Client: My target is an archaeal ArnR1-like winged helix-turn-helix domain-containing protein, possibly just one domain of it: MSEFTDEEIMARLVYKLYRRGNWGESHTSFENLKKGFNQRNLGKKGFKRVDKIGEKMIKDGLLHPKSTKYGLEISLEYTRKNELIALIKKIFPDEYHDDI

The starting binder is this nanobody: QWQLVESGGGLVQAGGSLRLSCTASGRTLSTLIVGWYRQTAGNEREWVAYISVNGFTLYADSVKGRFTISRDNAKNTVYLQMNSLKPEDTAVYYCAASERDSIFEVGDEKYDSWGQGTPVTVSS

The two are predicted to dock like this:
Amino acid sequence: MSEFTDEEIMARLVYKLYRRGNWGESHTSFENLKKGFNQRNLGKKGFKRVDKIGEKMIKDGLLHPKSTKYGLEISLEYTRKNELIALIKKIFPDEYHDDI
Amino acid sequence: QWQLVESGGGLVQAGGSLRLSCTASGRTLSTLIVGWYRQTAGNEREWVAYISVNGFTLYADSVKGRFTISRDNAKNTVYLQMNSLKPEDTAVYYCAASERDSIFEVGDEKYDSWGQGTPVTVSS
Repeated sequence: MSEFTDEEIMARLVYKLYRRGNWGESHTSFENLKKGFNQRNLGKKGFKRVDKIGEKMIKDGLLHPKSTKYGLEISLEYTRKNELIALIKKIFPDEYHDDI
Repeated sequence: QWQLVESGGGLVQAGGSLRLSCTASGRTLSTLIVGWYRQTAGNEREWVAYISVNGFTLYADSVKGRFTISRDNAKNTVYLQMNSLKPEDTAVYYCAASERDSIFEVGDEKYDSWGQGTPVTVSS
């Protein structure tokens, strides 16, 4: 199993949020999503790479952050739904992901 | 071991501006995540803004568009420029710094050092 591309990591973060229904004000812990990655897929930088990708997604307006005492929570930007769904479909063309 | 000192607080009329400073001694701020928090009596600290090591900034919704956090590594200082101040912004403002790499772990329990606070009063 090879190292994921940045786009594959983004798509997996988006997919996890999508399956949970985390849109708009429905936030969840970024740390819990991050811990779901296998380190062999993240390369040398490991979980720091996921953090950097998450920051870029917030900067680009794909994720909404909410500060909590335990860290940032995130949700998907609903006005970008079509773009986010397209990313999921591009990266996950298997039968399981057809349910999206 | 190392310490943060806030300055720049005071009394200002609604609509006015203040610039808060957070300076470190005994540690270089350039490698730390820095956040600003505020607190009114009897309430939990409220997150205001933070700035990452790489200059990524984020703001609470209540201050977005009015406050700007910035970093001057040459002066070992982080600033909070507060514009269009409202009476609701009245609080004691604290800066805090964390050695953690992740902006997603930033919270009260994750900061390694806190300043002692600088009071800000916004009169109507």

How does it sit on the target?

Consultant: It has no reliable predicted placement, so no contacts can be assigned to it. All the structures and outcomes here are computed from models of the interface, and none is measured. Residues are numbered sequentially along each chain, without an antibody scheme. Each mutant is compared with the parent sequence, meaning the best design up to that point.

Client: What does E to R at position 105, in the binder's CDR3, do?

Consultant: Computed binding goes down. The swap turns a negative side chain into a long positive one, but neither version settles on the target, so contacts cannot explain the loss.

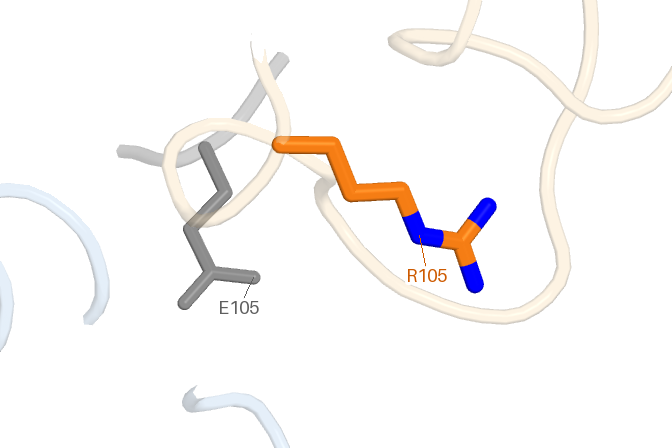
E to R at position 105, with the parent overlaid on the mutant's pose, the old side chain gray and the new one orange; target residues, otherwise blue, are too distant to appear. Here and below, any dashes link polar atoms that lie close in one sampled model; the discussion ignores those that don't recur across predictions.

Client: And L to V at position 58, in CDR2, with I to T at position 103, in CDR3?

Consultant: Predicted affinity decreases. Both side chains shrink, and position 103 becomes more polar. The placement remains uncertain, and the two effects cannot be separated.

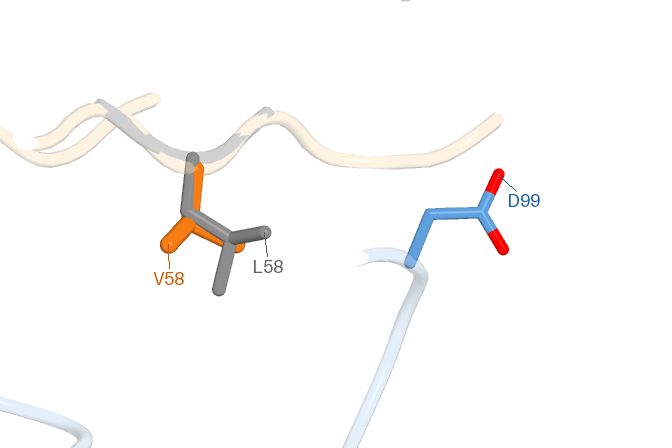
L to V at position 58, shown with target D99.

Client: What about F to Y at position 56, in CDR2?

Consultant: That is predicted to weaken binding. It only adds a hydroxyl to the ring, but without a dependable pose I cannot say what that group meets.

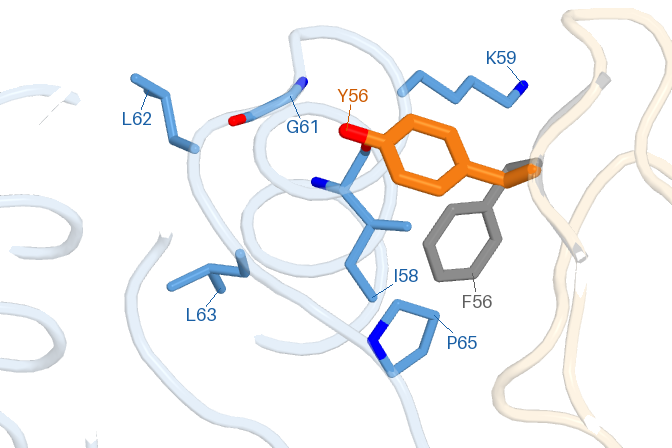
F to Y at position 56, with target residues including I58, K59 and P65.

Client: How about L to F at position 58, plus S to D at position 102 in CDR3?

Consultant: Predicted binding is reduced. CDR2 gains an aromatic ring and CDR3 a negative charge, and the nanobody still finds no definite site.

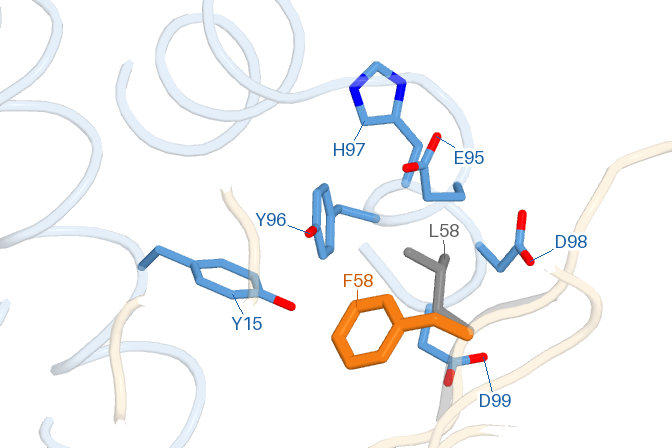
L to F at position 58, with target Y15 and E95 through D99.

Client: Suppose CDR3 takes F to D at position 104 and E to H at position 105?

Consultant: Computed binding drops. The loop trades a large hydrophobic ring for a small acid, and the neighboring acid for an imidazole. There are no trustworthy contacts to show which matters.

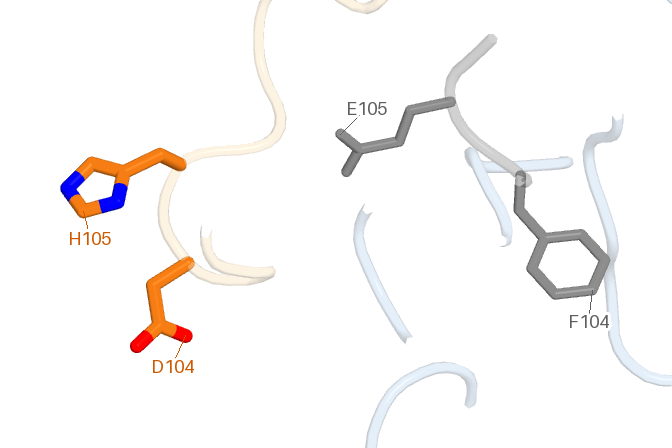
F to D at position 104 and E to H at position 105, with no target residue near enough to draw.

Client: What if F to Y at position 56 comes with I to F at position 103?

Consultant: The pair lowers predicted affinity. Both loops get bulkier, but their position against the target stays unresolved.

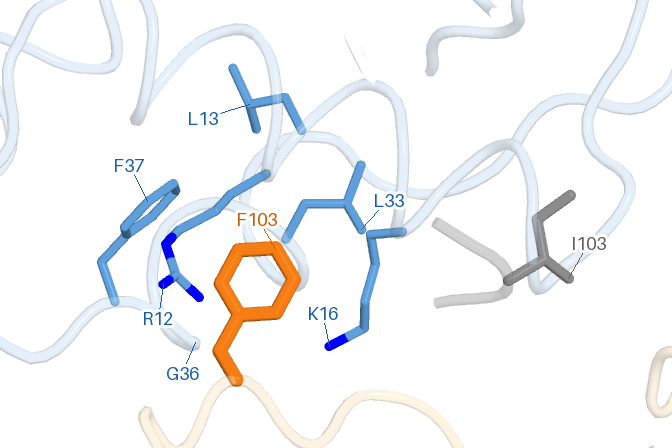
I to F at position 103, with target residues including L13, K16, L33 and F37.

Client: And L to V at position 58 with E to K at position 105?

Consultant: Binding is predicted to weaken. This shortens a hydrophobic side chain and reverses a charge, again with no credible pose to interpret.

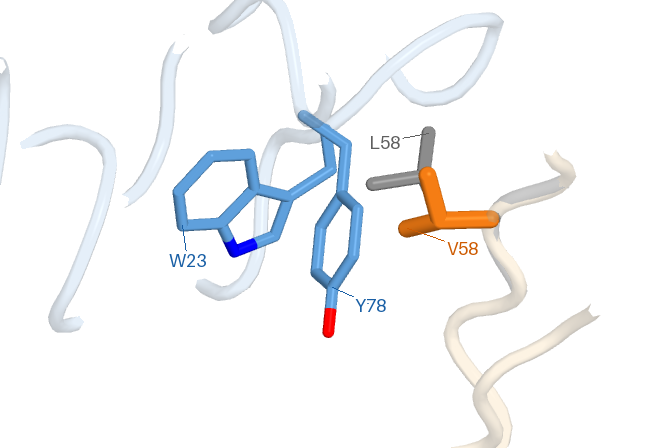
L to V at position 58, with target W23 and Y78.

Client: Further along CDR3, what about G to P at position 107 and E to D at position 109?

Consultant: Computed binding goes down. Proline restricts a backbone that glycine leaves flexible, and aspartate shortens the acid's reach. The docking is too uncertain to tie the loss to either.

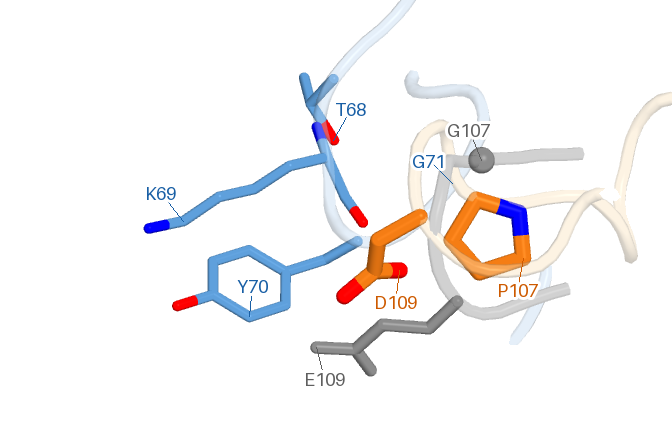
G to P at position 107 and E to D at position 109, with target T68, K69, Y70 and G71.

Client: Within CDR2, what comes of Y to Q at position 50 with L to V at position 58?

Consultant: Predicted affinity decreases. The loop gives up an aromatic ring and some hydrophobic surface, though no reliable contacts explain the result. The starting design is still the parent sequence.

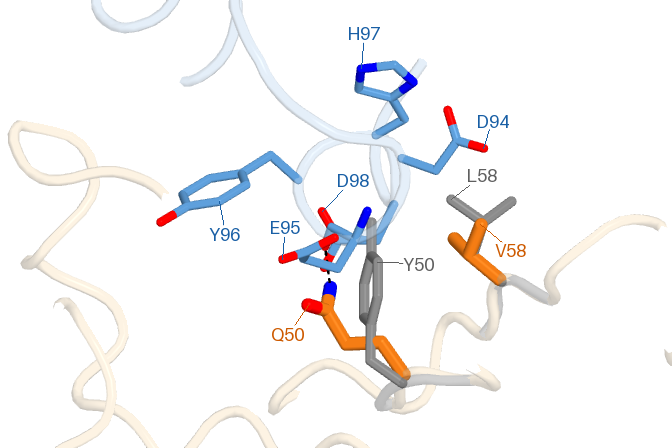
Y to Q at position 50 and L to V at position 58, with target D94 through D98.

Client: What does E to S at position 105 do?

Consultant: Predicted binding is improved, and this mutant becomes the parent sequence. The nanobody now takes a defined pose, with its S105 resting against E31 in a target helix. The old glutamate may have been repelled by that acid. Charge alone seems insufficient, though, since arginine fares worse than glutamate. My inference is that this spot suits a small, neutral side chain.

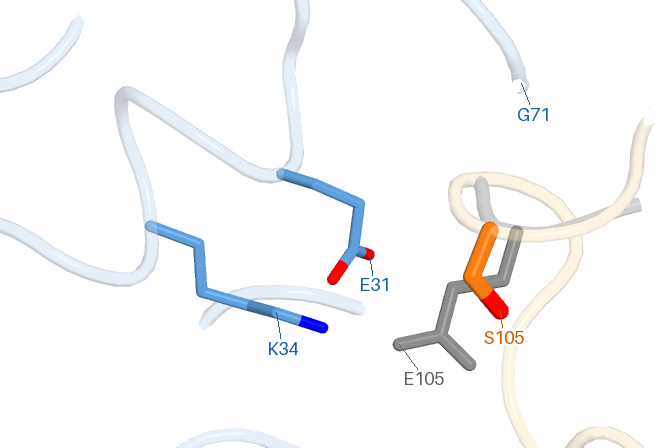
E to S at position 105, with target E31, K34 and G71.

Client: From that parent sequence, what about D to E at position 108, in CDR3?

Consultant: Computed binding goes down sharply. The binder's D108 lies against K69 in a target loop, and their backbones share a hydrogen bond. With glutamate, the defined pose is lost. The charge is the same and the side chain just one carbon longer, so the contacts offer no clear reason for so large a loss.

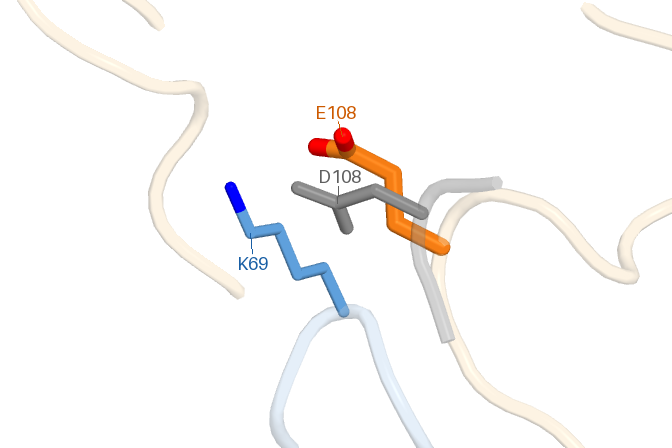
D to E at position 108, with target K69.

Client: And S to K at position 105 together with E to D at position 109?

Consultant: Predicted affinity decreases greatly. In the parent sequence, S105 sits against target E31, while E109 only grazes target K69 and Y70. The mutant has no settled placement. Lysine might look like a good partner for E31, yet the result fits a preference for something small, although the second swap could contribute.

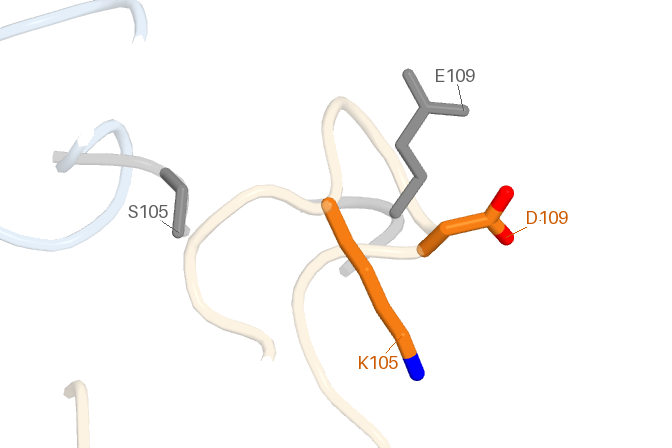
S to K at position 105 and E to D at position 109, with no target residue within drawing distance.

Client: What about N to H at position 54, in CDR2, with S to Y at position 105?

Consultant: This is predicted to weaken binding greatly. Binder N54 makes only glancing contact with target K52, and S105 meets target E31. With rings at both positions, the pose becomes unreliable. Crowding by tyrosine is plausible, but this mutant does not isolate it.

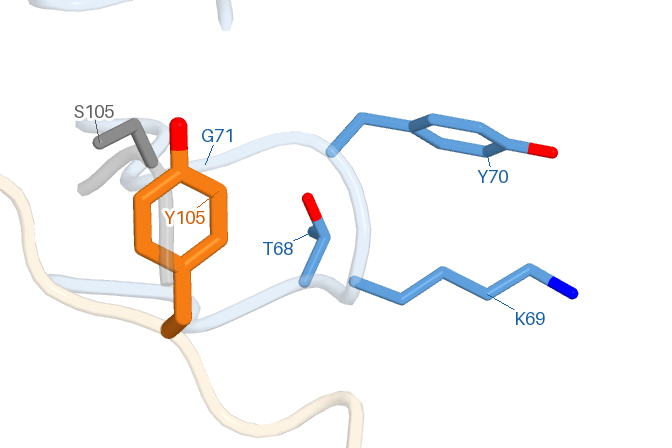
S to Y at position 105, with target T68, K69, Y70 and G71.

Client: How do Y to P at position 50 and S to T at position 102 fare?

Consultant: Predicted binding is much reduced. Binder Y50 leans on S67 in a target strand and hydrogen bonds to it, while binder S102 hydrogen bonds to D51 in a target helix. The mutant cannot be placed with confidence. Proline removes the ring and hydroxyl and constrains the backbone, whereas threonine keeps a hydroxyl but adds a methyl. Either could disturb the fit.

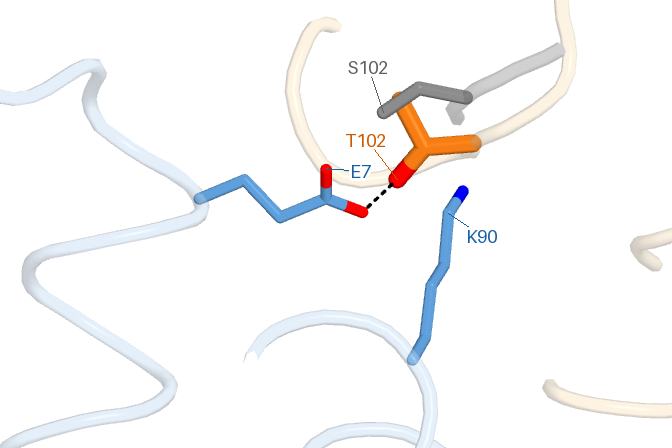
S to T at position 102, with target E7 and K90.

Client: What happens with L to V at position 58 and D to E at position 108 together?

Consultant: Computed binding goes up a great deal, and both swaps join S105 in the parent sequence. Binder L58 touches target P65 and L72, while the smaller V58 keeps only P65. Binder E108 retains the backbone hydrogen bond to target K69, no longer packs against that residue, and adds a backbone bond to target T68. Elsewhere, binder Y50 now reaches target L72, binder E109 forms a backbone bond with target K69, and binder K110 lies against target Y70.

Glutamate at 108 alone causes a large predicted loss, so valine at 58 makes the difference in that setting. Yet every earlier mutant containing that valine loses too, each with another partner swap and without S105. The effects seem to depend on each other, perhaps because a smaller residue at 58 lets CDR3 settle along the target loop.

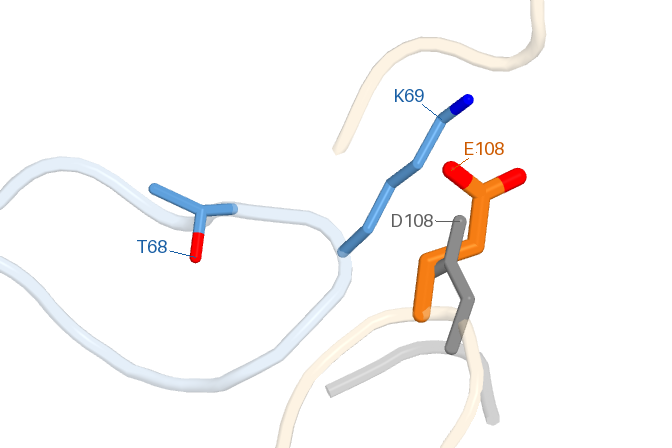
D to E at position 108, with target T68 and K69.

Client: What about E to D at position 109 with Y to W at position 111, both in CDR3?

Consultant: Predicted affinity increases, and both are carried into the parent sequence. Binder D109 keeps the backbone bond to target K69 and the packing against K69 and Y70. Neither ring at 111 makes steady contact with the target. The gains appear elsewhere: the binder's framework W47 meets target K66, and binder E108 now packs against target K69 and forms a salt bridge with it. That suggests an indirect adjustment of the loop, and neither swap can take the credit alone.

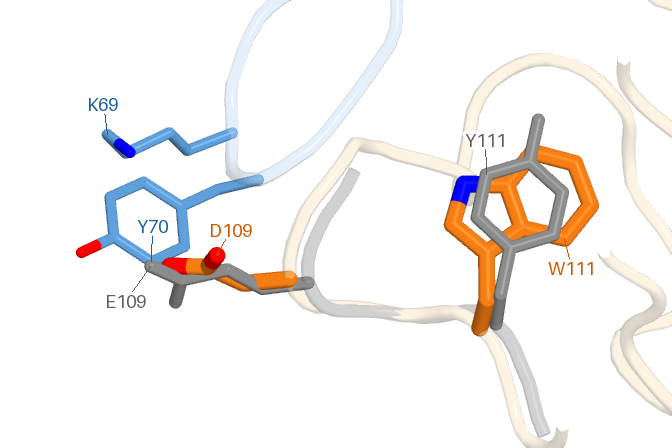
E to D at position 109 and Y to W at position 111, with target K69 and Y70.

Client: And V to W at position 58 with F to S at position 104?

Consultant: Computed binding falls steeply, so the parent sequence stays. Binder V58 touches target P65. Binder F104 nestles among the target's helical residues F30, E31, D51, G54, E55 and I58 and its strand residue L72, with which it also shares a backbone hydrogen bond. The mutant has no dependable pose. Serine would probably leave that pocket unfilled, and tryptophan may crowd P65, but their shares of the loss are unknown.

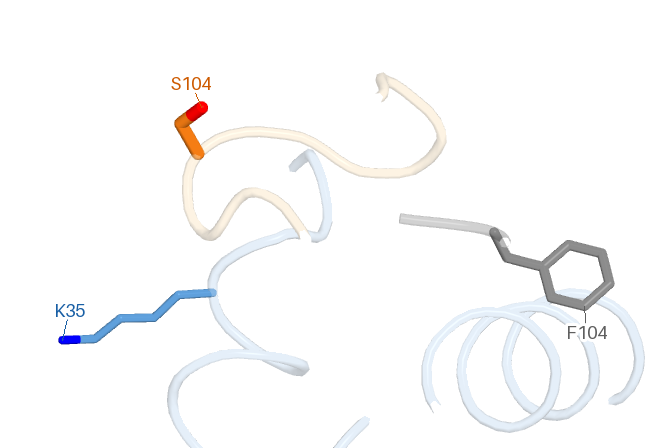
F to S at position 104, with target K35.

Client: Which design comes out best overall?

Consultant: The one combining L to V at position 58, E to S at position 105, D to E at position 108, E to D at position 109 and Y to W at position 111. Its predicted binding is greatly improved over the start, and its interface is modelled with confidence.

Its sequence is: QWQLVESGGGLVQAGGSLRLSCTASGRTLSTLIVGWYRQTAGNEREWVAYISVNGFTVYADSVKGRFTISRDNAKNTVYLQMNSLKPEDTAVYYCAASERDSIFSVGEDKWDSWGQGTPVTVSS

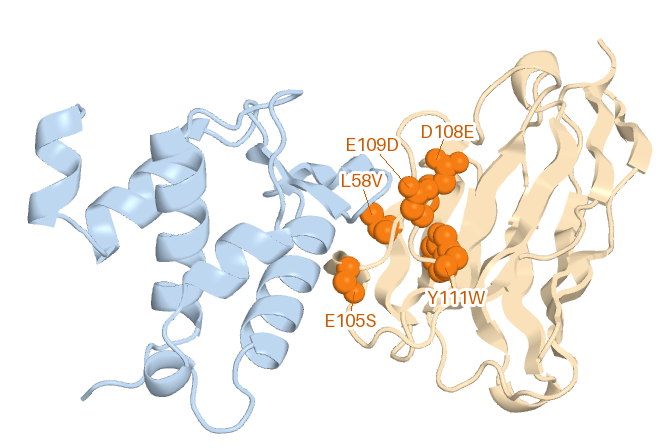
The whole final complex, with the target pale blue, the binder pale orange and the side chains that differ from the start as orange spheres.

Client: So what does this target want from a binder?

Consultant: The predictions favor a CDR3 that engages both the target's helices and its loop from T68 to Y70. At the helices, that means a large hydrophobic ring at binder position 104, flanked by small polar residues: S102 bonding to target D51, and S105 against target E31. Along the loop, binder E108 and D109 supply backbone hydrogen bonds, E108 pairs its charge with target K69, and binder K110 rests on target Y70.

CDR2 and the framework complete the modelled interface. Binder Y50 offers a ring and a hydrogen bond to target S67, F56 lays its ring on target E55 and I58, and the compact V58 meets target P65. Binder W47 covers target K66 and S67, and D61 hydrogen bonds to target H64, though neither framework position is varied here.

The predictions argue against long or charged side chains at 105. Less certainly, because the evidence comes from paired swaps, they disfavor bulky rings at 58 or 105 and losing the rings at 50 or 104. They favor E108 only alongside V58, so those two are best kept together.